The binder covers a largely helical surface of a Legionella NadR/Ttd14 AAA domain-containing protein, where exposed hydrophobic side chains lie among polar and charged ones. The target sequence may represent a single domain. All structures and outcomes here are computed, and none has been checked by experiment.

Target: MIQTNWCVITGGPSSGKTTLINHLAELGYKTAPEIARFYINQLLSHDKKTLQEIKHDILWLQRKILNIMLRRERNLPKKDLIFFDRGTPDSIGYFRFHHLDETHVVRACRYLRYKKIFFCHPLPVVPDTIRDEDDVTAKKISDCIYNAYVGLNYPVIELPATSIKERLEIILSHVDT

Starting minibinder: QRSTAEQLVFLGIAIYLEFNDDDESRASFESFEAWVRRTSRSYGLDGYSVEEIKRLFDSFKRR

The two are predicted to dock like this:
């Protein structure tokens, strides 16, 4: 097992992770962007696949995303402080959410160890008369991801559903001390 | 800034290899460069010299 100086910012979809990553980059920290957005955009634009075709084979998509994560991690400097927008245990969360066999994913996550895990709790949803099914799905994915990191014995530093400023203060207090 | 470009180049190489079902031993800079020109400006390579991108590609392969 390789110990890294890498920190993960994780959470469910639409939990504010990318905003935090962008602010850390503006402050001068090294960051590693979320893979899924780039890869799906390549499938849509280059292979001219529809979003429905991509979603049809979730196992294939999740395997590709994991493989891209592993290829990138093999070539990043392990002793540098780098903030990742998601880590490999996020894939455990997605495999569990989709009821897919996660054995190979769990094995892949034991190759290296992140320094710190920051978990973005879902941001407050403005109540309306009908709850969006996507919000329920996002919560389930969020729980699967949280439990994936805990199941690998990571101490999870929780970022409450508060301002970006408060979340950044928590992150920096754990990095600069 | 330079660190951000390095991360984008390495992400691009990782996607290129996985998209083409290639391993690092078969990959070439010429194939990677052609793929990037065909696919997207999203990798932010326009601001970097061909020599710099090639150096990063070769560094990726040595690992």
């Amino acid at each position: 097992m390789i110990q890294t100086n890498w920190c993960v910012i994780t959470g469910g979809p639409s939990s504010g992770k990318t905003t935090l990553i962008n602010h850390l980059a503006e402050l001068g920290y090294k960051t590693a962007p979320e893979i899924a957005r780039f890869y799906i955009n390549q499938l849509l634009s280059h292979d001219k696949k529809t979003l429905q075709e991509i979603k049809h084979d979730i196992l294939w998509l999740q395997r590709k995303i994991l493989n891209i994560m592993l290829r990138r991690e093999r070539n990043l400097p392990k002793k540098d402080l780098i903030f990742f927008d998601r880590g490999t245990p996020d894939s455990i969360g997605y495999f569990r959410f989709h009821h897919l066999d996660e054995t190979h994913v769990v094995r892949a996550c034991r190759y290296l160890r992140y320094k710190k895990i920051f978990f973005c709790h879902p941001l407050p949803v403005v109540p309306d008369t009908i709850r969006d099914e996507d919000d329920v799905t996002a919560k389930k994915i969020s729980d699967c991801i949280y439990n994936a990191y805990v199941g690998l014995n990571y101490p999870v530093i929780e970022l409450p559903a508060t301002s970006i400023k408060e979340r950044l203060e928590i992150i920096l207090s754990h990095v600069d001390t | 800034q330079r660190s951000t470009a390095e991360q984008l180049v390495f992400l691009g190489i990782a996607i290129y290899l996985e998209f083409n079902d290639d391993d690092e031993s078969r990959a070439s800079f010429e194939s990677f460069e052609a793929w990037v020109r065909r696919t997207s400006r999203s990798y932010g390579l326009d601001g970097y010299s061909v020599e710099e991108i090639k150096r990063l590609f070769d560094s990726f392969k040595r690992r």

The binder has 63 residues and three helices. Helix 1 lies across target Ile35, Phe38, Tyr39 and Ile68, helix 2 meets target Gln42 and His46, and helix 3 reaches target Asn75. Each design edits the baseline, meaning the best binder so far.

## Design 1: position 3

Ser3Asn, early in helix 1, scores above the starting binder and becomes the baseline. Both side chains rest against target Lys30. Elsewhere, binder Lys61 gains a backbone hydrogen bond to target Asn75, while some packing on target Arg72, His46 and Gln42 disappears. These mixed changes leave the gain unexplained.

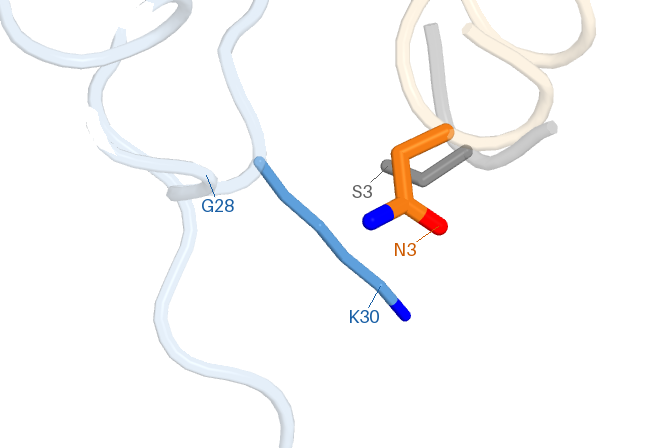
Ser3Asn beside target Gly28 and Lys30, with the old side chain gray, the new one orange and target residues blue. Throughout, dashed lines are the polar contacts of just the one model drawn; only those that persist from model to model count as bonds in the text.

## Design 2: position 61

Lys61Gln, in helix 3, ranks about level with the baseline and is not kept. Contact with target Arg74 is lost, but the backbone hydrogen bond to target Asn75 survives, suggesting that the lysine side chain adds little.

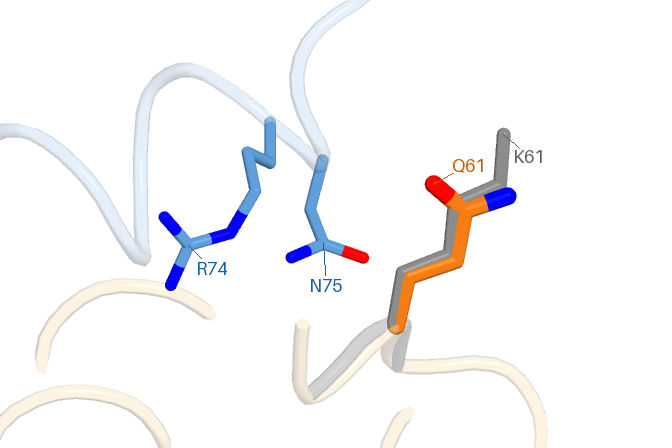
Lys61Gln near target Arg74 and Asn75.

## Design 3: position 12

Gly12Met, in helix 1, is predicted to improve binding and is carried forward. Neither residue has a lasting target contact, so methionine may help by stabilizing the helix, as it favors that shape more than glycine does. Binder Asn3 also shifts from target Lys30 to Gly28 and hydrogen-bonds to the target backbone at Ala25 and Tyr29.

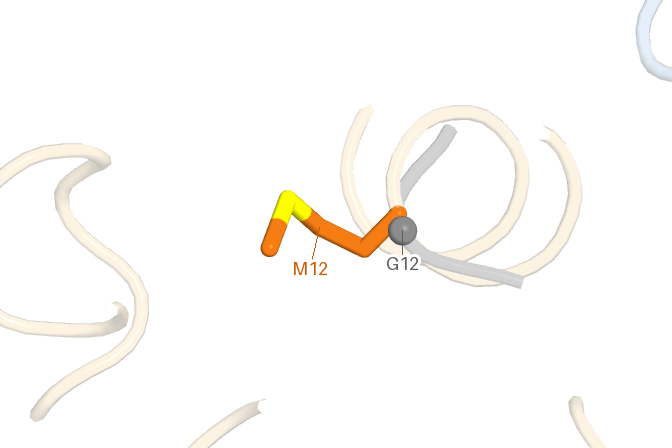
Gly12Met, with no target residue near enough to draw.

## Design 4: position 60

Phe60Met, in helix 3, ranks far worse and is dropped. The baseline's ring lies against target Arg71 and Asn75, whereas the variant cannot be placed reliably. A flexible methionine may be a poor substitute for that broad, rigid surface.

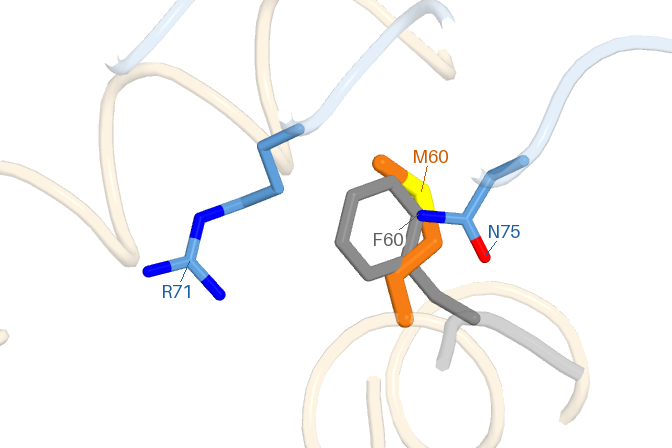
Phe60Met beside target Arg71 and Asn75.

## Design 5: position 15

Ile15Arg, in helix 1, is far inferior by the score, so isoleucine stays. It nestles among target Phe38, Tyr39 and Ile68, and with arginine no dependable complex emerges. Burying a charge in this hydrophobic patch is the likely cost.

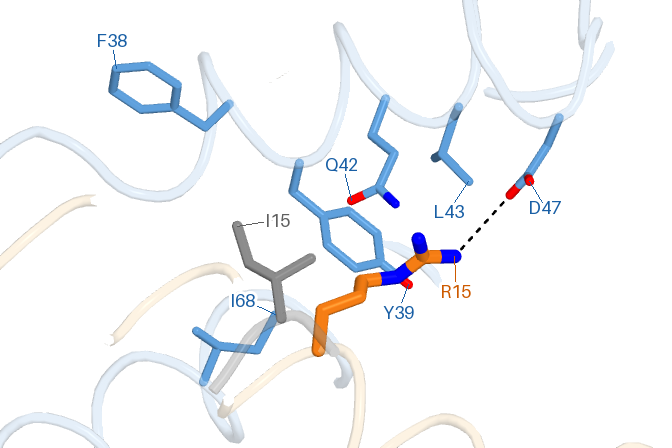
Ile15Arg among target Phe38, Tyr39, Gln42 and Ile68.

## Design 6: position 8

Leu8Ile, in helix 1, underperforms in silico and is set aside. Leucine touches target Phe38, but isoleucine holds no persistent contact, and binder Asn3 loses its hold on target Ala25, Gly28 and Tyr29. Branching nearer the backbone may alter how the helix sits.

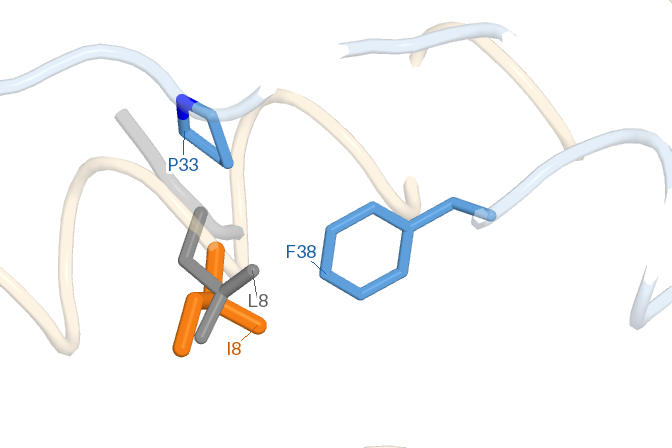
Leu8Ile near target Pro33 and Phe38.

## Design 7: positions 7, 19, 24 and 39

Gln7Met, Phe19Arg, Glu24Ile and Thr39Val together outperform the baseline in silico, and all are kept. In helix 1, Met7 gives up a hydrogen bond to the target's Thr31 backbone but extends its packing from target Thr31, Ala32 and Leu76 to Ile82. Binder Arg19 forms a salt bridge with target Asp47, which phenylalanine merely touched.

Val39 in helix 2 settles against target His46, while the binder's loop residue 24 stays unengaged. Binder Ala14 regains target Arg72, and binder Asn3 loses its earlier contacts around target Gly28. Better hydrophobic and charge matching are both plausible, but no single edit can be credited.

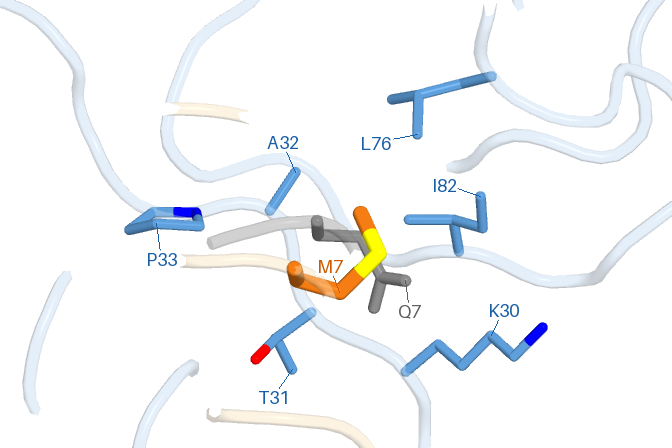
Gln7Met among target Thr31, Ala32, Leu76 and Ile82.

## Design 8: positions 10, 11, 19 and 60

Phe10Thr, Leu11Lys, Arg19Lys and Phe60Gln score far below the baseline and are discarded. No trustworthy binding arrangement is found. The edits remove rings from target Leu76 and Asn75 and put a charge where leucine met target Pro33, Ile35 and Phe38. Lysine at binder position 19 retains the charge facing target Asp47, so lost hydrophobic packing seems the likelier cause.

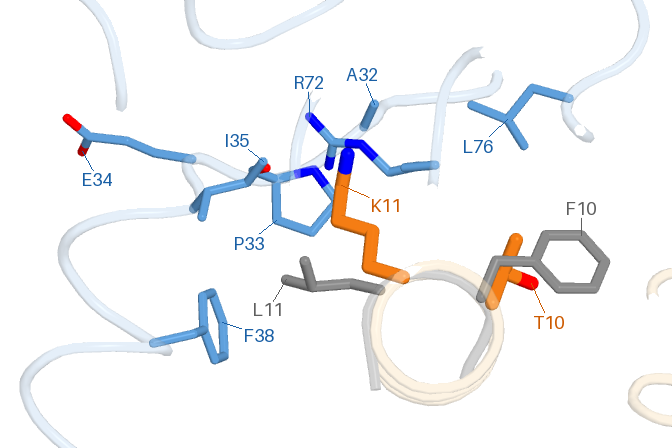
Leu11Lys and Phe10Thr laid onto the earlier design's pose, near target Ile35, Phe38 and Leu76.

## Design 9: positions 3, 15, 17 and 43

Asn3Tyr, Ile15Phe, Leu17Gln and Tyr43Leu are predicted to impair binding severely, and the baseline stands. The variant's placement is uncertain. Phenylalanine may crowd target Tyr39 and Ile68, and leucine cannot supply the tyrosine hydroxyl's likely bond to the target's Phe38 backbone. The edits facing target Lys30 and Arg71 could also contribute.

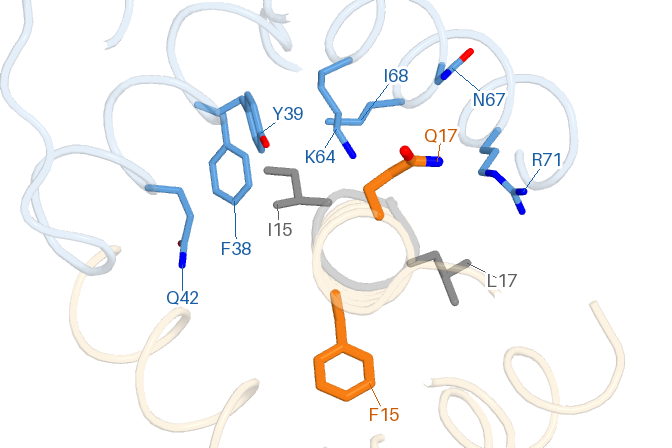
Leu17Gln and Ile15Phe near target Tyr39, Ile68 and Arg71.

## Design 10: positions 3, 10, 39 and 42

With Asn3Glu, Phe10Gln, Val39Tyr and Ser42Asp, the design ranks far worse and is rejected. Binder Glu3 lacks asparagine's hydrogen bond to the target's Gly28 backbone. Otherwise the partners persist: Gln10 meets target Leu76, and both helix 2 replacements engage target His46. The contacts hardly explain so large a drop, though glutamine probably suits a leucine less well than phenylalanine does.

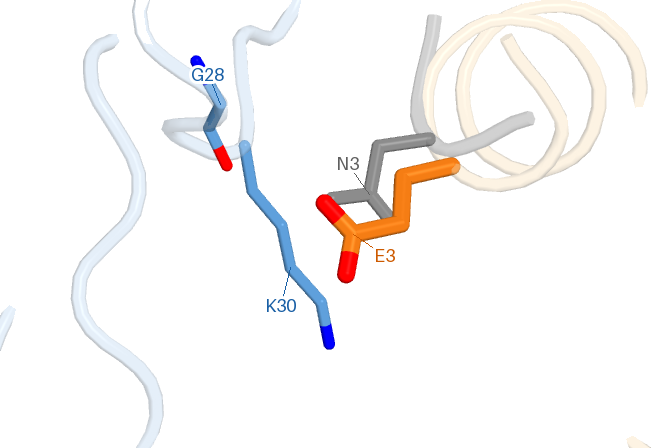
Asn3Glu beside target Gly28 and Lys30.

## Design 11: positions 11, 21, 43 and 63

Leu11His, Asp21Phe, Tyr43Phe and Arg63Thr underperform heavily in silico, and none is retained. The modelled complex is unreliable, leaving only the old contacts as clues. Polar histidine faces target Ile35 and Phe38, the tyrosine hydroxyl is gone, and threonine may fall short of target Asn75 and Pro77. The binder's loop residue Asp21 only grazes target Arg71 in the baseline.

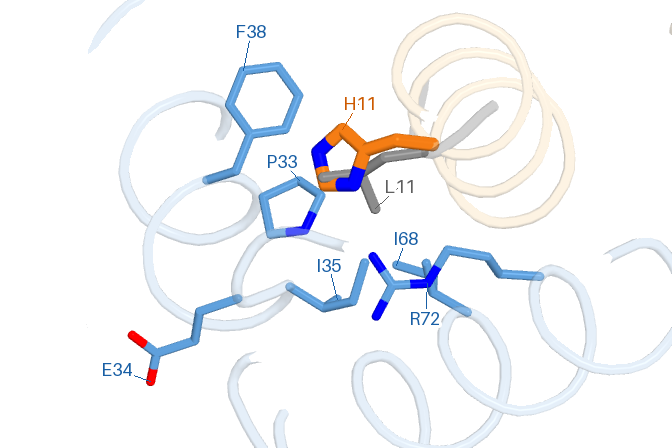
Leu11His among target Pro33, Ile35 and Phe38.

## Design 12: positions 3, 8, 10 and 17

Asn3Arg, Leu8Ile, Phe10Glu and Leu17Tyr, all in helix 1, are jointly inferior by the score and are not adopted. Each position keeps its partners, and this time binder Ile8 reaches target Phe38 and Pro33. Binder Glu10 adds a hydrogen bond to target Asn75, while binder Phe60 loses its packing there. New polar contacts, including ones to target Lys64 and Gln42, may fail to repay the lost aromatic packing.

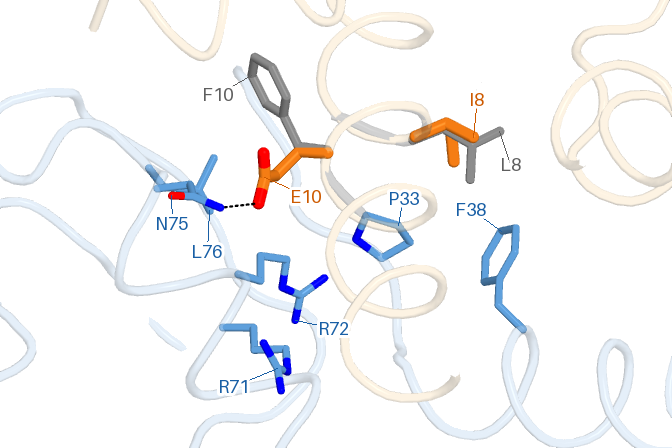
Phe10Glu and Leu8Ile near target Pro33, Phe38, Asn75 and Leu76.

## Design 13: positions 18 and 43

Glu18Tyr with Tyr43Thr scores far below the baseline and is dropped. Glu18 in helix 1 forms salt bridges with target Lys64 and Arg71 and a hydrogen bond with target Asn67. Neutral tyrosine cannot reproduce the charge pairing, and threonine in helix 2 offers no ring to target Phe38. Either loss could explain why no convincing complex forms.

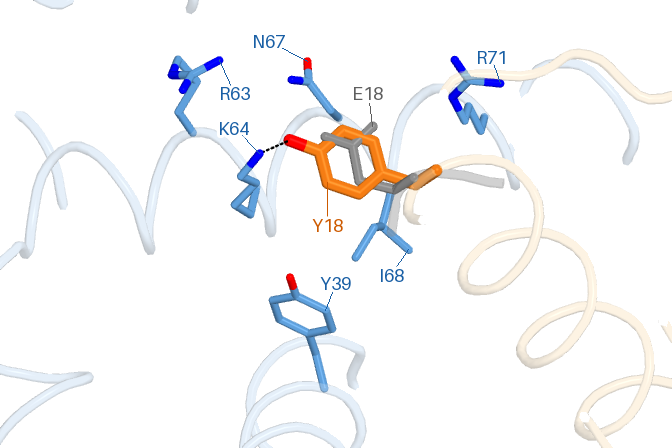
Glu18Tyr beside target Lys64, Asn67, Ile68 and Arg71.

## Design 14: position 39

Val39Gln leaves the score essentially unchanged, so valine remains. Both residues lean on target His46, and binder Ile15 picks up target Phe38. This helix 2 site appears to accept polar as well as nonpolar side chains.

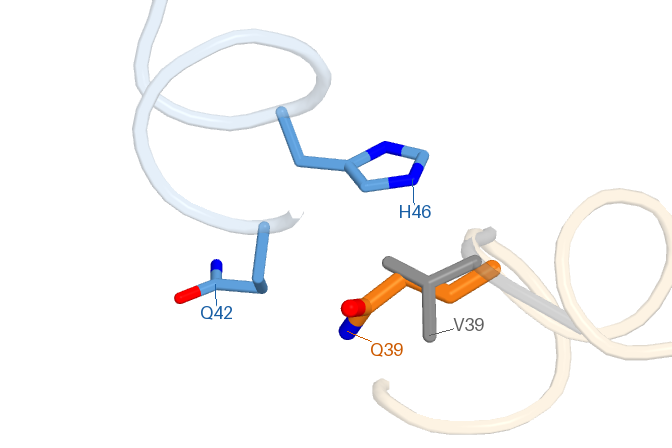
Val39Gln near target Gln42 and His46.

## Design 15: positions 11, 14, 18 and 63

Leu11Met, Ala14Val, Glu18Asp and Arg63Glu rank far worse and are discarded. Binder Asp18 keeps the salt bridge to target Lys64 but loses target Arg71 and Asn67, probably because it is shorter. Met11 loses target Ile35, and Glu63 leaves target Pro77 and only brushes target Asn75. Val14 adds target Ile68, without rescuing the combination.

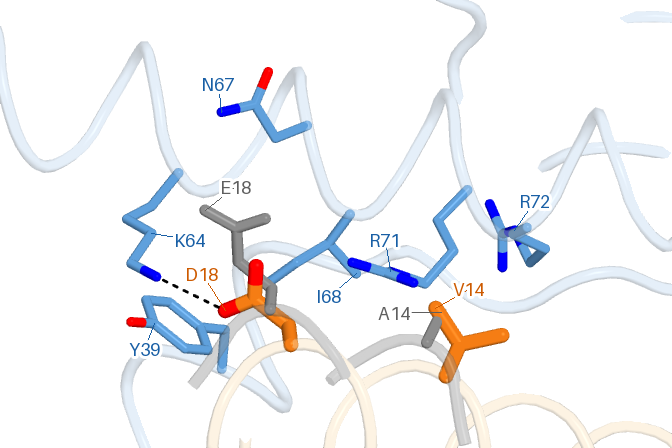
Glu18Asp and Ala14Val near target Lys64, Asn67, Ile68 and Arg71.

## Design 16: positions 17 and 63

Leu17Glu and Arg63Gln are predicted to impair binding greatly, and neither is kept. Binder Glu17 still lies along target Arg71 but forms no salt bridge despite the opposite charge. At the binder's tail, Gln63 lets go of target Asn75 and Pro77. Losing leucine's hydrophobic surface, arginine's reach or both may be responsible.

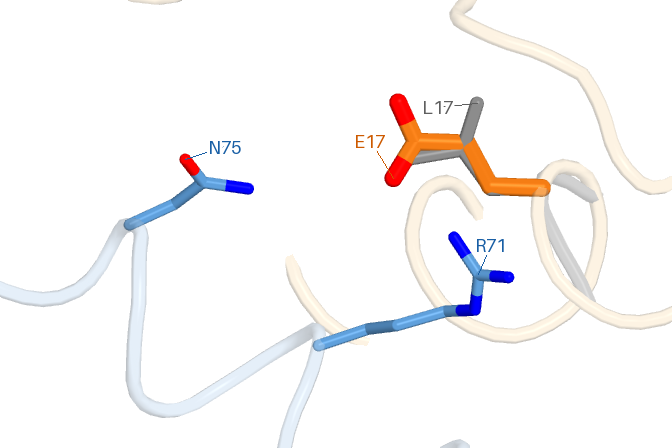
Leu17Glu beside target Arg71 and Asn75.

## Design 17: positions 1 and 59

Gln1Ser with Ser59Gln is superior by the score and becomes the baseline. The binder's first residue goes from skimming target Ala25 and Glu26 to skimming only Ala25. Position 59 in helix 3 has no stable target contact in either form. The contacts do not account for the gain.

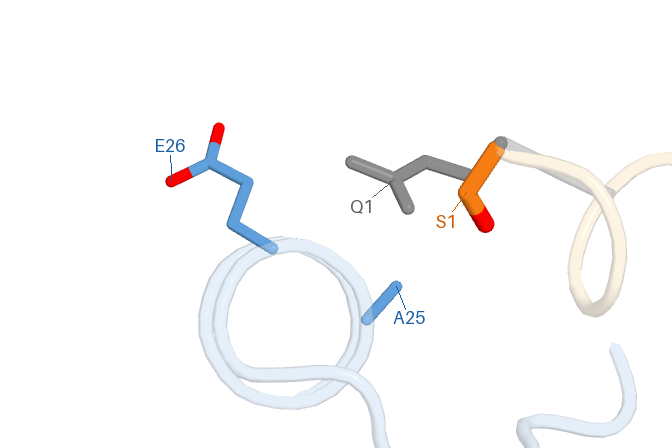
Gln1Ser near target Ala25 and Glu26.

## Design 18: positions 8, 11, 17 and 18

Leu8Tyr, Leu11Arg, Leu17Ile and Glu18Asp underperform by a wide margin in silico and are rejected. Binder Tyr8 meets target Pro33 instead of Phe38. Arg11 hydrogen-bonds to the target's Glu34 backbone but brings charge into the hydrophobic patch. Ile17 retains target Arg71, while Asp18 again misses that residue and target Asn67. The binder's Asp22 and Asp23 also release target Arg71 and Arg74, so the damage is probably shared.

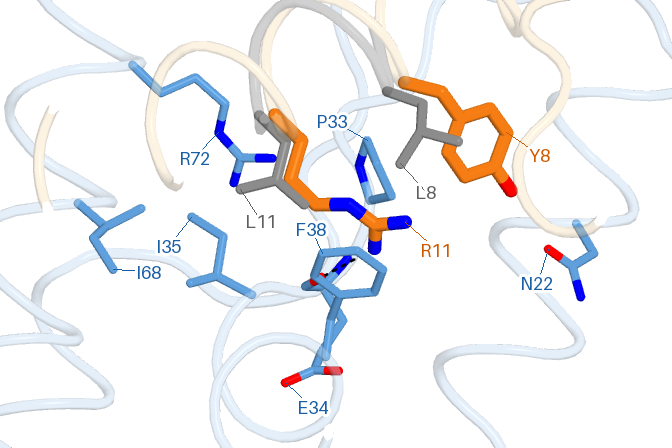
Leu11Arg and Leu8Tyr among target Pro33, Glu34, Ile35 and Phe38.

## Design 19: positions 7, 10, 11 and 24

Met7Arg, Phe10His, Leu11Phe and Ile24Met score far below the baseline, which stays. Binder Arg7 loses target Ala32 and Ile82 and sits near target Lys30, where like charges probably repel. His10 loses target Leu76, and Met24 is unengaged. Phe11 adds target Arg72, but its bulk may be why binder Leu8 leaves target Phe38.

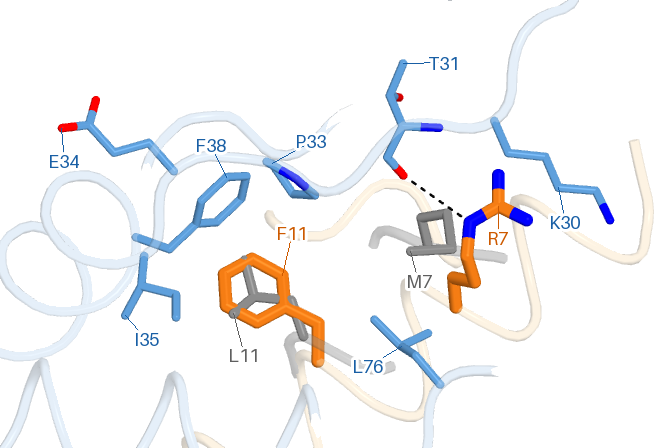
Leu11Phe and Met7Arg near target Lys30, Ile35, Phe38 and Leu76.

## The resulting binder

Design 17 is the overall best and ranks far better than the start, with a confidently predicted interface. It carries Gln1Ser, Ser3Asn, Gln7Met, Gly12Met, Phe19Arg, Glu24Ile, Thr39Val and Ser59Gln.

Final sequence: SRNTAEMLVFLMIAIYLERNDDDISRASFESFEAWVRRVSRSYGLDGYSVEEIKRLFDQFKRR

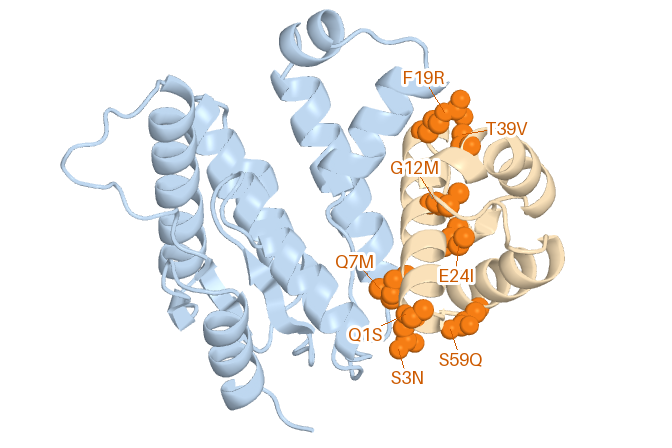
The final complex, with the target pale blue, the binder pale orange and side chains changed from the start as orange spheres.

## What the target wants

The predictions favor a hydrophobic face on helix 1. Binder Leu8, Leu11 and Ile15 cover the patch around target Phe38, while binder Met7 and Phe10 meet target Leu76 and binder Ala14 and Leu17 lie along target Arg71. Beside this face, they favor matched charges: a full-length glutamate at 18 for target Lys64 and Arg71, arginine at 19 for target Asp47, and aspartate at 23 for target Arg74.

Binder Tyr43 adds support at target Phe38, as do binder Phe60 and Arg63 at target Asn75. On the binder, asparagine is preferred to serine at 3 and methionine to glycine at 12, while positions 39 and 61 tolerate glutamine.

Single edits argue directly against arginine at 15, methionine at 60 and isoleucine at 8. Less certainly, because the evidence comes from combined edits, the predictions disfavor polar residues at 10 or 11, positive charge at 7, a shorter or neutral residue at 18, and replacement of binder Leu17, Tyr43 or Arg63.